An arginine sits in a loop just beyond an acid-rich helix of the acyl carrier protein from Rathayibacter, and the surface around it is the site addressed here by an antibody Fv. Every structure described is computed, and each change in binding is a prediction rather than a measurement.

The target, which may be one domain of the protein, is: MMTSATEIFSALVGRAGELLAEKGEAWATEDVPTIHTSLRDLRLDSMEQVELISDLEVQFRVEIDDHRMREARTVGDVCNAIAGETKNSDPVREDF

The starting antibody is: VH: EVQLQQSGAELVKPGASVKLSCTASGFTSTKKIVHWVKQRPEKGLEWIGRILLRIGLTKYDPKFQDKATITADTSSNTAYLQLSSLTSEDTAVYYCAGDDAGDKDYWGQGTTLTVSS VL: DIQMTQSPASLSASVGETVTITCRASGNINKFLAWYQQKQGKSPQLLVYNANNLADGVPSRFSGSGSGTQYSLKINSLQPEDFGSYYCQHQGFSRTTFGGGTKLEIK

Antibody residues are marked HC for the heavy chain or LC for the light, and are numbered sequentially along each chain, not by an antibody convention. Unmarked residues belong to the target.

At the start, HC Ile33 rests on Val58 of the helix, HC Arg50 pairs with Asp55, and LC Phe32 and LC Phe93 both lie against Gln59. CDR-H3 meets the loop arginine, Arg61. Each round alters the working design, meaning the best so far.

Round 1 puts tyrosine in place of HC Asp100, in CDR-H3, and is predicted to leave binding about the same. Both side chains only graze Arg61, so the ring adds no real contact. Hydrogen bonds from LC Gln91 to Gln59 and LC Ser94 to Arg15 disappear without evident cost. The starting design is retained.

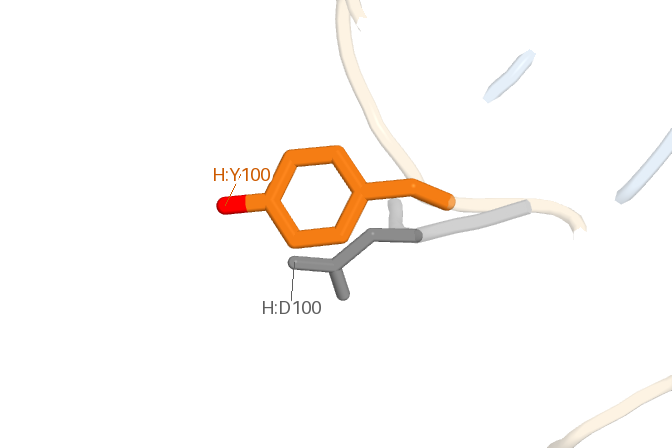
Tyrosine in place of HC Asp100, with the old side chain gray and the new orange; target residues, blue in other close-ups, are too distant to be drawn. These views use one predicted model apiece and draw its polar contacts as dashes; the text follows the consensus of the predictions, so the two can differ.

In round 2, glutamate in place of HC Lys104, also in CDR-H3, is predicted to weaken binding. The lysine's backbone forms a hydrogen bond to Arg61, whereas the variant cannot be placed reliably on the target. Charge reversal beside HC Asp103 may disturb the loop, but there are no dependable contacts to confirm this. Lysine stays.

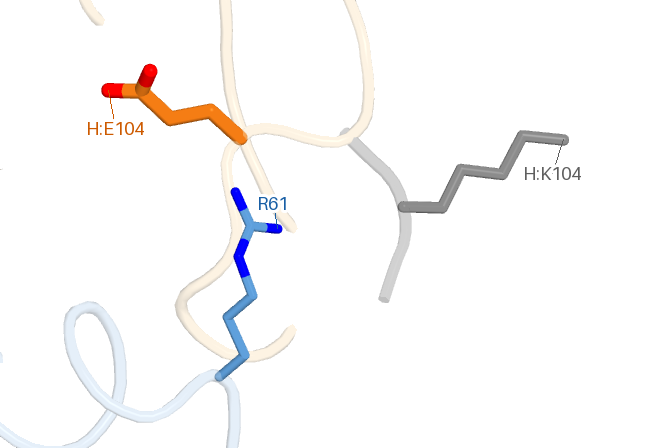
Glutamate in place of HC Lys104 near Arg61, with the variant overlaid on the earlier pose.

Round 3 tries serine in place of HC Asp100, and the variant is predicted to bind more tightly. Where aspartate only brushes Arg61, serine lies against it and forms a hydrogen bond. Elsewhere, LC Gln91 gains contact with Val58 and HC Arg50 is no longer close to the like-charged Arg15, although HC Lys59 loses Glu22 and HC Ala101 loses Val62. Since tyrosine also removes the charge, the benefit probably comes from a small polar group that fits beside the arginine. Serine enters the working design.

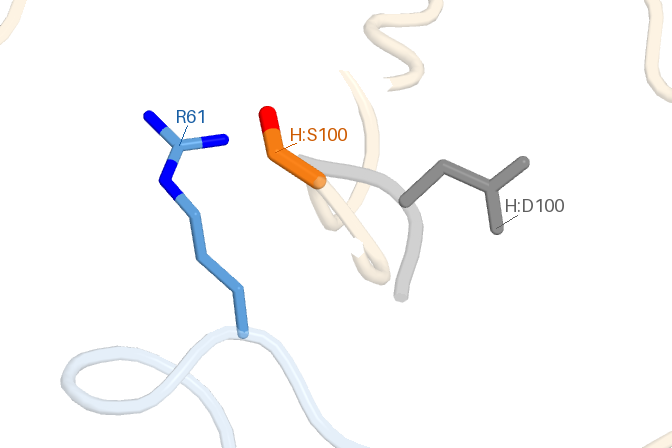
Serine in place of HC Asp100, beside Arg61.

Glutamine in place of HC Leu52, in CDR-H2, is predicted to be helpful in round 4. Leucine presses against Ser54, while glutamine hardly reaches it, and HC Ile55 loses contact with Val50. The contacts do not explain the gain, though an amide may suit this polar stretch of helix better than a hydrocarbon. Glutamine is carried forward with the serine.

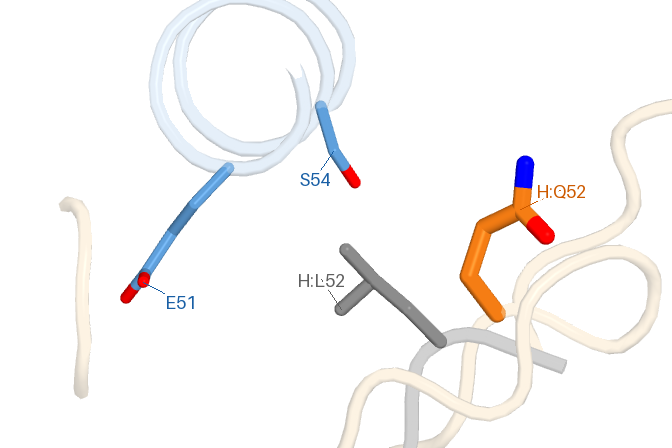
Glutamine in place of HC Leu52, with Glu51 and Ser54.

Round 5 sets phenylalanine in place of HC Ile33, in CDR-H1, and is predicted to weaken binding greatly. The ring keeps isoleucine's contact with Val58 and adds Ser54, while HC Ile55 regains Val50. More contact need not mean a better fit, and the rigid ring may be too bulky this close to the helix. Isoleucine remains.

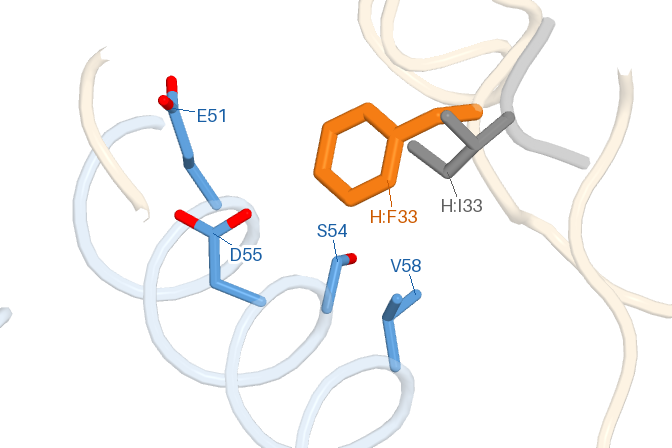
Phenylalanine in place of HC Ile33 near Ser54, Asp55 and Val58, with the old binder overlaid on the new pose.

With tryptophan in place of LC Phe32, in CDR-L1, the round 6 variant is expected to be a much weaker binder. Either ring lies on Gln59 and Phe60, but LC Gln91 now loses contact with Val58. The larger indole may displace its neighbours, although the visible change is small for such a penalty. The replacement is dropped.

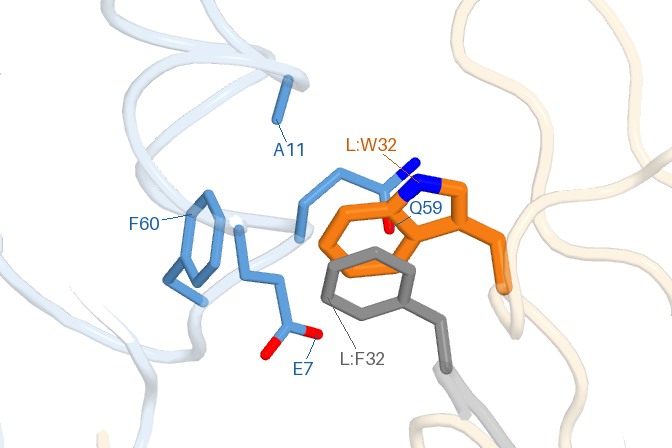
Tryptophan in place of LC Phe32, with Glu7, Ala11, Gln59 and Phe60.

Round 7 combines phenylalanine in place of HC Ile33 with leucine in place of LC Arg95, in CDR-L3, and the result is predicted to bind far worse. The ring again touches Ser54 as well as Val58, while neither residue at LC position 95 makes a lasting target contact. Phenylalanine alone could account for the loss, leaving the leucine's effect unknown. Neither is kept.

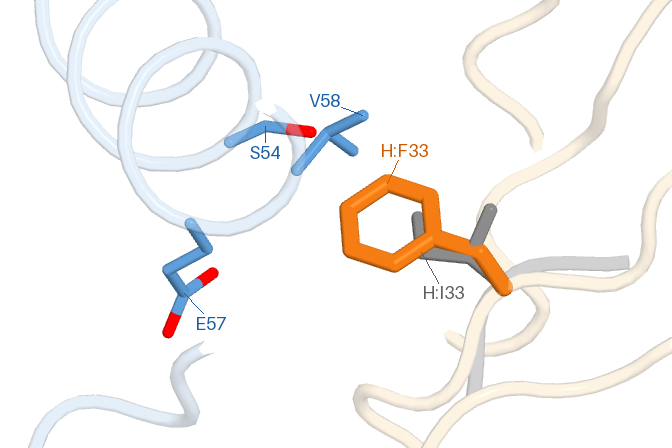
Phenylalanine in place of HC Ile33, with Ser54, Glu57 and Val58.

In round 8, leucine in place of HC Arg50, in CDR-H2, is predicted to be very harmful. Arginine forms a salt bridge with Asp55 and leans on Val58; the shorter, uncharged leucine holds neither. A new hydrogen bond from LC Gln89 to Arg61 does not compensate. The position seems to need both reach and positive charge, and arginine is retained.

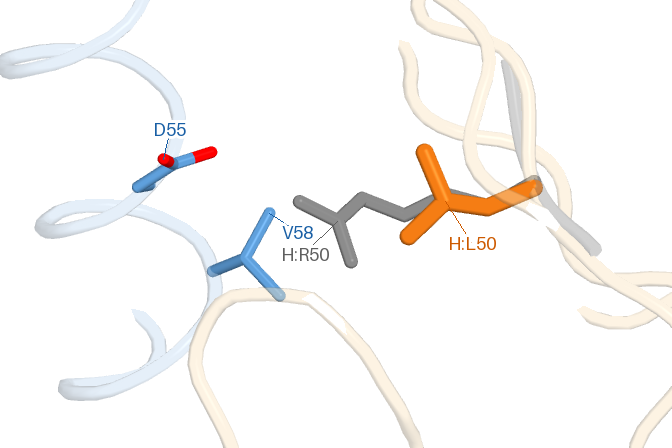
Leucine in place of HC Arg50, with Asp55 and Val58.

Round 9 pairs phenylalanine in place of HC Ile33 with tryptophan in place of LC Phe32, and the variant is predicted to bind far more weakly. Each ring touches the same residues as it does alone. Although HC Gln52 gains a hydrogen bond to Ser54, HC Lys31 loses one to Ile64, HC Lys59 loses its salt bridge with Asp55, and HC Arg50 leaves Val58 and approaches Arg15. The added bulk appears to unsettle the surrounding polar contacts, and the pair is set aside.

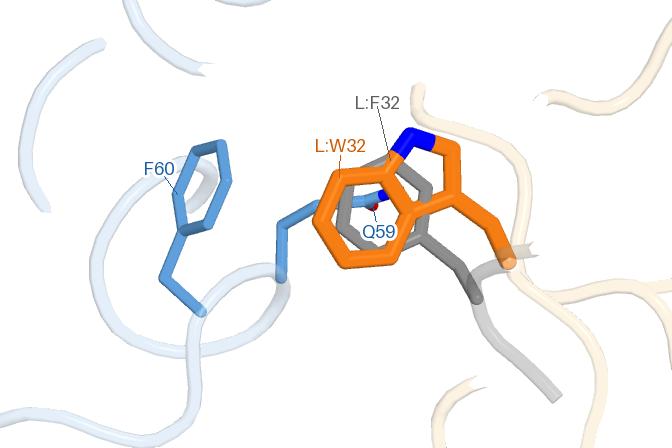
Tryptophan in place of LC Phe32, with Gln59 and Phe60.

Valine in place of LC Phe93, in CDR-L3, is predicted to weaken binding sharply in round 10. Phenylalanine spans Ala11, Arg15, Asp55, Leu56 and Gln59, linking two helical segments. Valine reaches only Arg15 and Asp55, and the adjacent LC Ser94 loses its hydrogen bond to Arg15. Hydrophobic character without the ring's breadth appears insufficient, and phenylalanine stays.

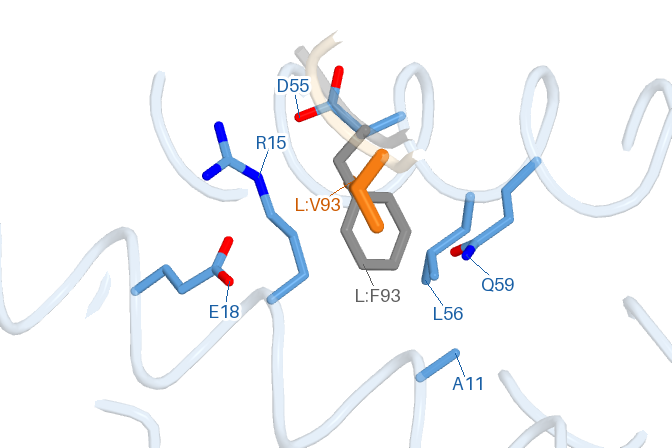
Valine in place of LC Phe93, with Ala11, Arg15, Asp55, Leu56 and Gln59.

Round 11 puts tyrosine in place of LC Phe32, giving a design expected to be a weaker binder. The ring still covers Gln59 and Phe60 and now forms a hydrogen bond to Glu7, but the backbone of LC Gln91 loses its bond to Gln59. The new bond may not repay that loss and the cost of taking water from the hydroxyl. The working design is unchanged.

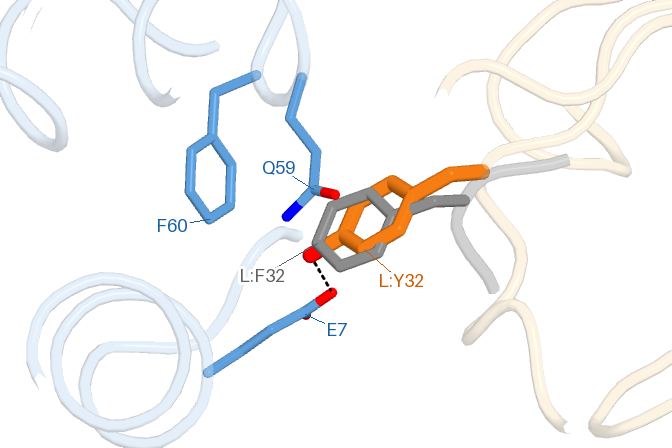
Tyrosine in place of LC Phe32, with Glu7, Gln59 and Phe60.

In round 12, leucine in place of LC Phe32 is predicted to be very harmful. Leucine keeps Gln59 but gives up Phe60. HC Ile33 and HC Arg50 also lose Val58, and HC Lys59 loses Asp55, despite gains at HC Ile55 and LC Asn50. Taken with tryptophan and tyrosine, this suggests that the surface at Phe60 suits an aromatic ring of phenylalanine's size. Leucine is not adopted.

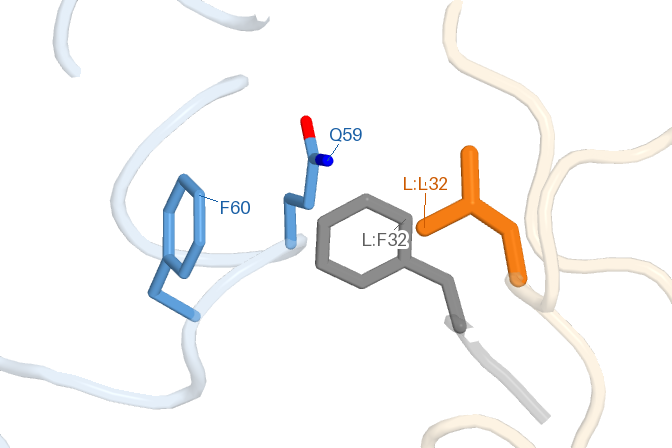
Leucine in place of LC Phe32, with Gln59 and Phe60.

With aspartate in place of HC Ile33, the round 13 design is predicted to bind much worse. Aspartate scarcely meets Val58, on which isoleucine rests, and HC Arg50 and LC Gln91 lose that valine too. At Asp55, a hydrogen bond from HC Gln52 appears and the salt bridge from HC Lys59 goes. A carboxylate is probably a poor cover for a nonpolar patch on an acidic helix. Isoleucine is kept.

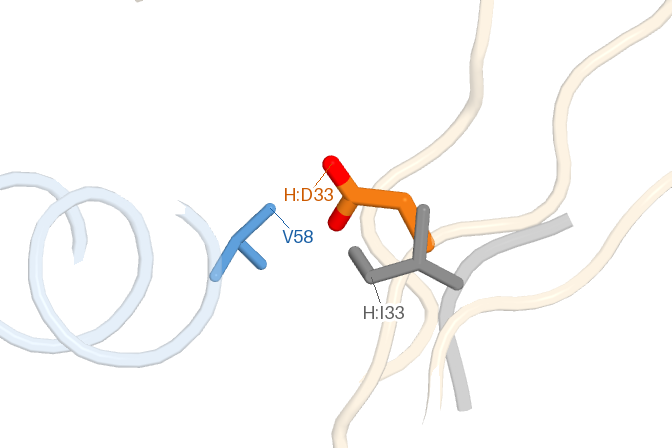
Aspartate in place of HC Ile33 near Val58, with the old binder overlaid on the new pose.

Round 14 tries aspartate in place of HC Gly102, in CDR-H3, and is predicted to weaken binding. Glycine shares a backbone-to-backbone hydrogen bond with Arg61, while aspartate has no persistent target contact. A short acidic side chain may sit poorly in a loop already carrying HC Asp99 and HC Asp103. The replacement is discarded.

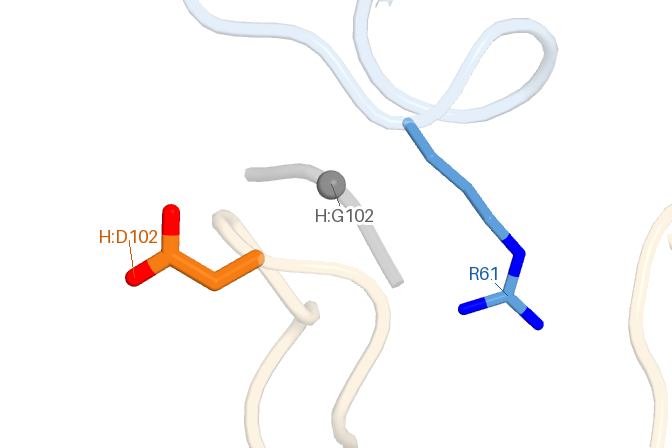
Aspartate in place of HC Gly102, near Arg61.

Methionine in place of LC Lys31, in CDR-L1, is predicted to be strongly harmful in round 15. Lysine lies against Met1, at the target's amino terminus, but the variant yields no trustworthy binding arrangement. Losing a positive charge could matter against an acidic target, though the contacts cannot establish the cause. Lysine remains.

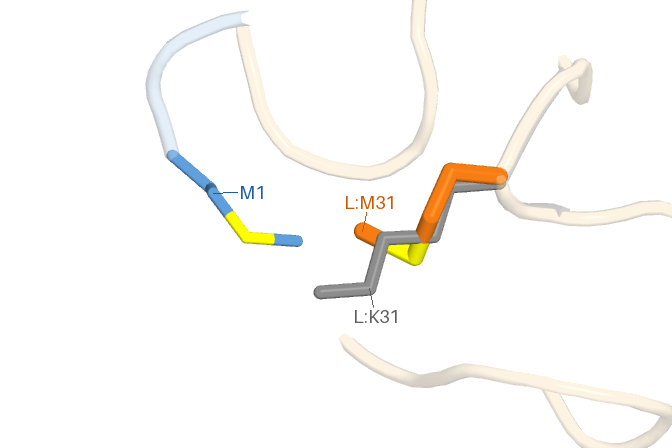
Methionine in place of LC Lys31 near Met1, with the variant overlaid on the earlier pose.

Round 16 sets tyrosine in place of HC Lys31, in CDR-H1, and the variant is expected to be a far weaker binder. Lysine forms salt bridges with Glu57 and Asp66 and a hydrogen bond to the backbone of Ile64. Tyrosine merely skims Glu57. This cluster of oxygen atoms apparently calls for a flexible cation, and the working design keeps its lysine.

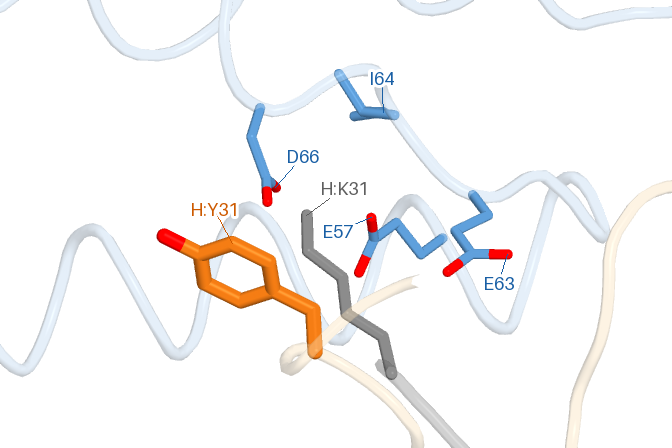
Tyrosine in place of HC Lys31, with Glu57, Glu63, Ile64 and Asp66.

In round 17, phenylalanine in place of HC Ile33 together with valine in place of LC Phe93 is predicted to weaken binding greatly. The antibody shifts on the target. HC Phe33 touches Ser54 instead of Val58, and LC Val93 keeps only Arg15 of the old ring's partners, moving to Glu18 and Leu19. New contacts, including a salt bridge from LC Lys31 to Glu7, accompany further losses at Val58 and Asp55. Each replacement is unfavourable alone, and neither is carried forward.

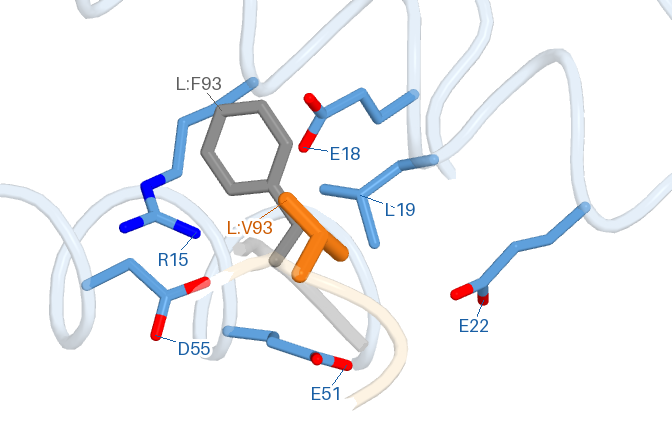
Valine in place of LC Phe93 near Arg15, Glu18 and Leu19, with the old binder overlaid on the new pose.

Round 18 combines glutamine in place of HC Gly102 with glutamine in place of LC Asn50, in CDR-L2, and is predicted to strengthen binding. HC Gln102 retains a backbone hydrogen bond to Arg61, adds bonds to the backbones of Phe60 and Lys87, and lies against Arg61, Val62 and Thr86. Its longer, neutral side chain may reach partners that aspartate cannot use. LC Gln50 forms a hydrogen bond to Thr3, which asparagine only brushes, while LC Tyr49 loses contact with Arg61. Both replacements are kept, and the gain cannot be assigned to either alone.

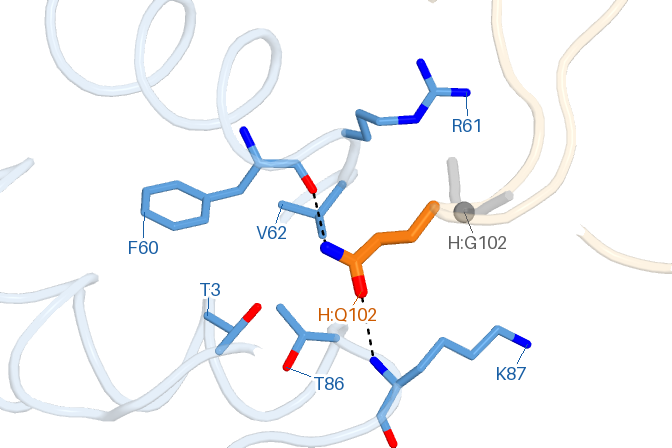
Glutamine in place of HC Gly102, with Phe60, Arg61, Val62, Thr86 and Lys87.

The best design overall thus carries HC Gln52, HC Ser100, HC Gln102 and LC Gln50. It is predicted to bind far better than the starting antibody, and its interface is modelled with confidence.

Its sequence is: VH: EVQLQQSGAELVKPGASVKLSCTASGFTSTKKIVHWVKQRPEKGLEWIGRIQLRIGLTKYDPKFQDKATITADTSSNTAYLQLSSLTSEDTAVYYCAGDSAQDKDYWGQGTTLTVSS VL: DIQMTQSPASLSASVGETVTITCRASGNINKFLAWYQQKQGKSPQLLVYQANNLADGVPSRFSGSGSGTQYSLKINSLQPEDFGSYYCQHQGFSRTTFGGGTKLEIK

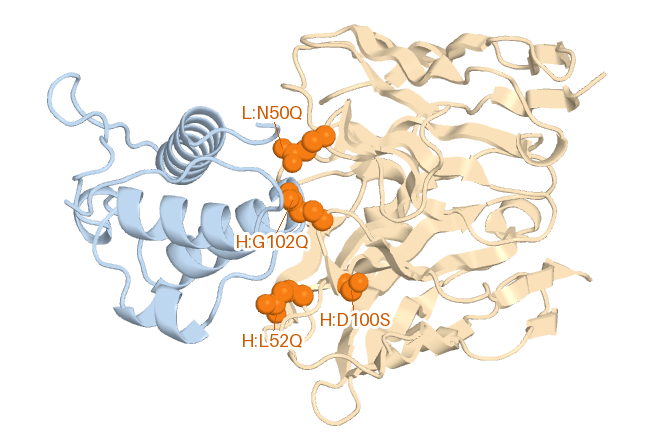
The whole final complex, with the target pale blue, the antibody pale orange and the side chains that differ from the start as orange spheres.

Against this target, the predictions favour a closely fitted nonpolar centre: isoleucine at HC position 33 over Val58, phenylalanine at LC position 32 on Gln59 and Phe60, and phenylalanine at LC position 93 across the two helical segments. Around it they favour long, positive side chains facing the target's acids, above all HC Arg50 at Asp55 and HC Lys31 at Glu57 and Asp66. Near Arg61, neutral hydrogen-bonding groups are preferred, with a small serine at HC position 100 and glutamine at HC position 102, the latter supported only in combination with LC Gln50 at Thr3. Glutamine is also favoured over leucine at HC position 52.

The predictions argue against enlarging, trimming or adding polarity to the central nonpolar residues, against introducing acids at HC positions 33, 102 or 104, and against giving up the positive side chains of HC Lys31, HC Arg50 or LC Lys31.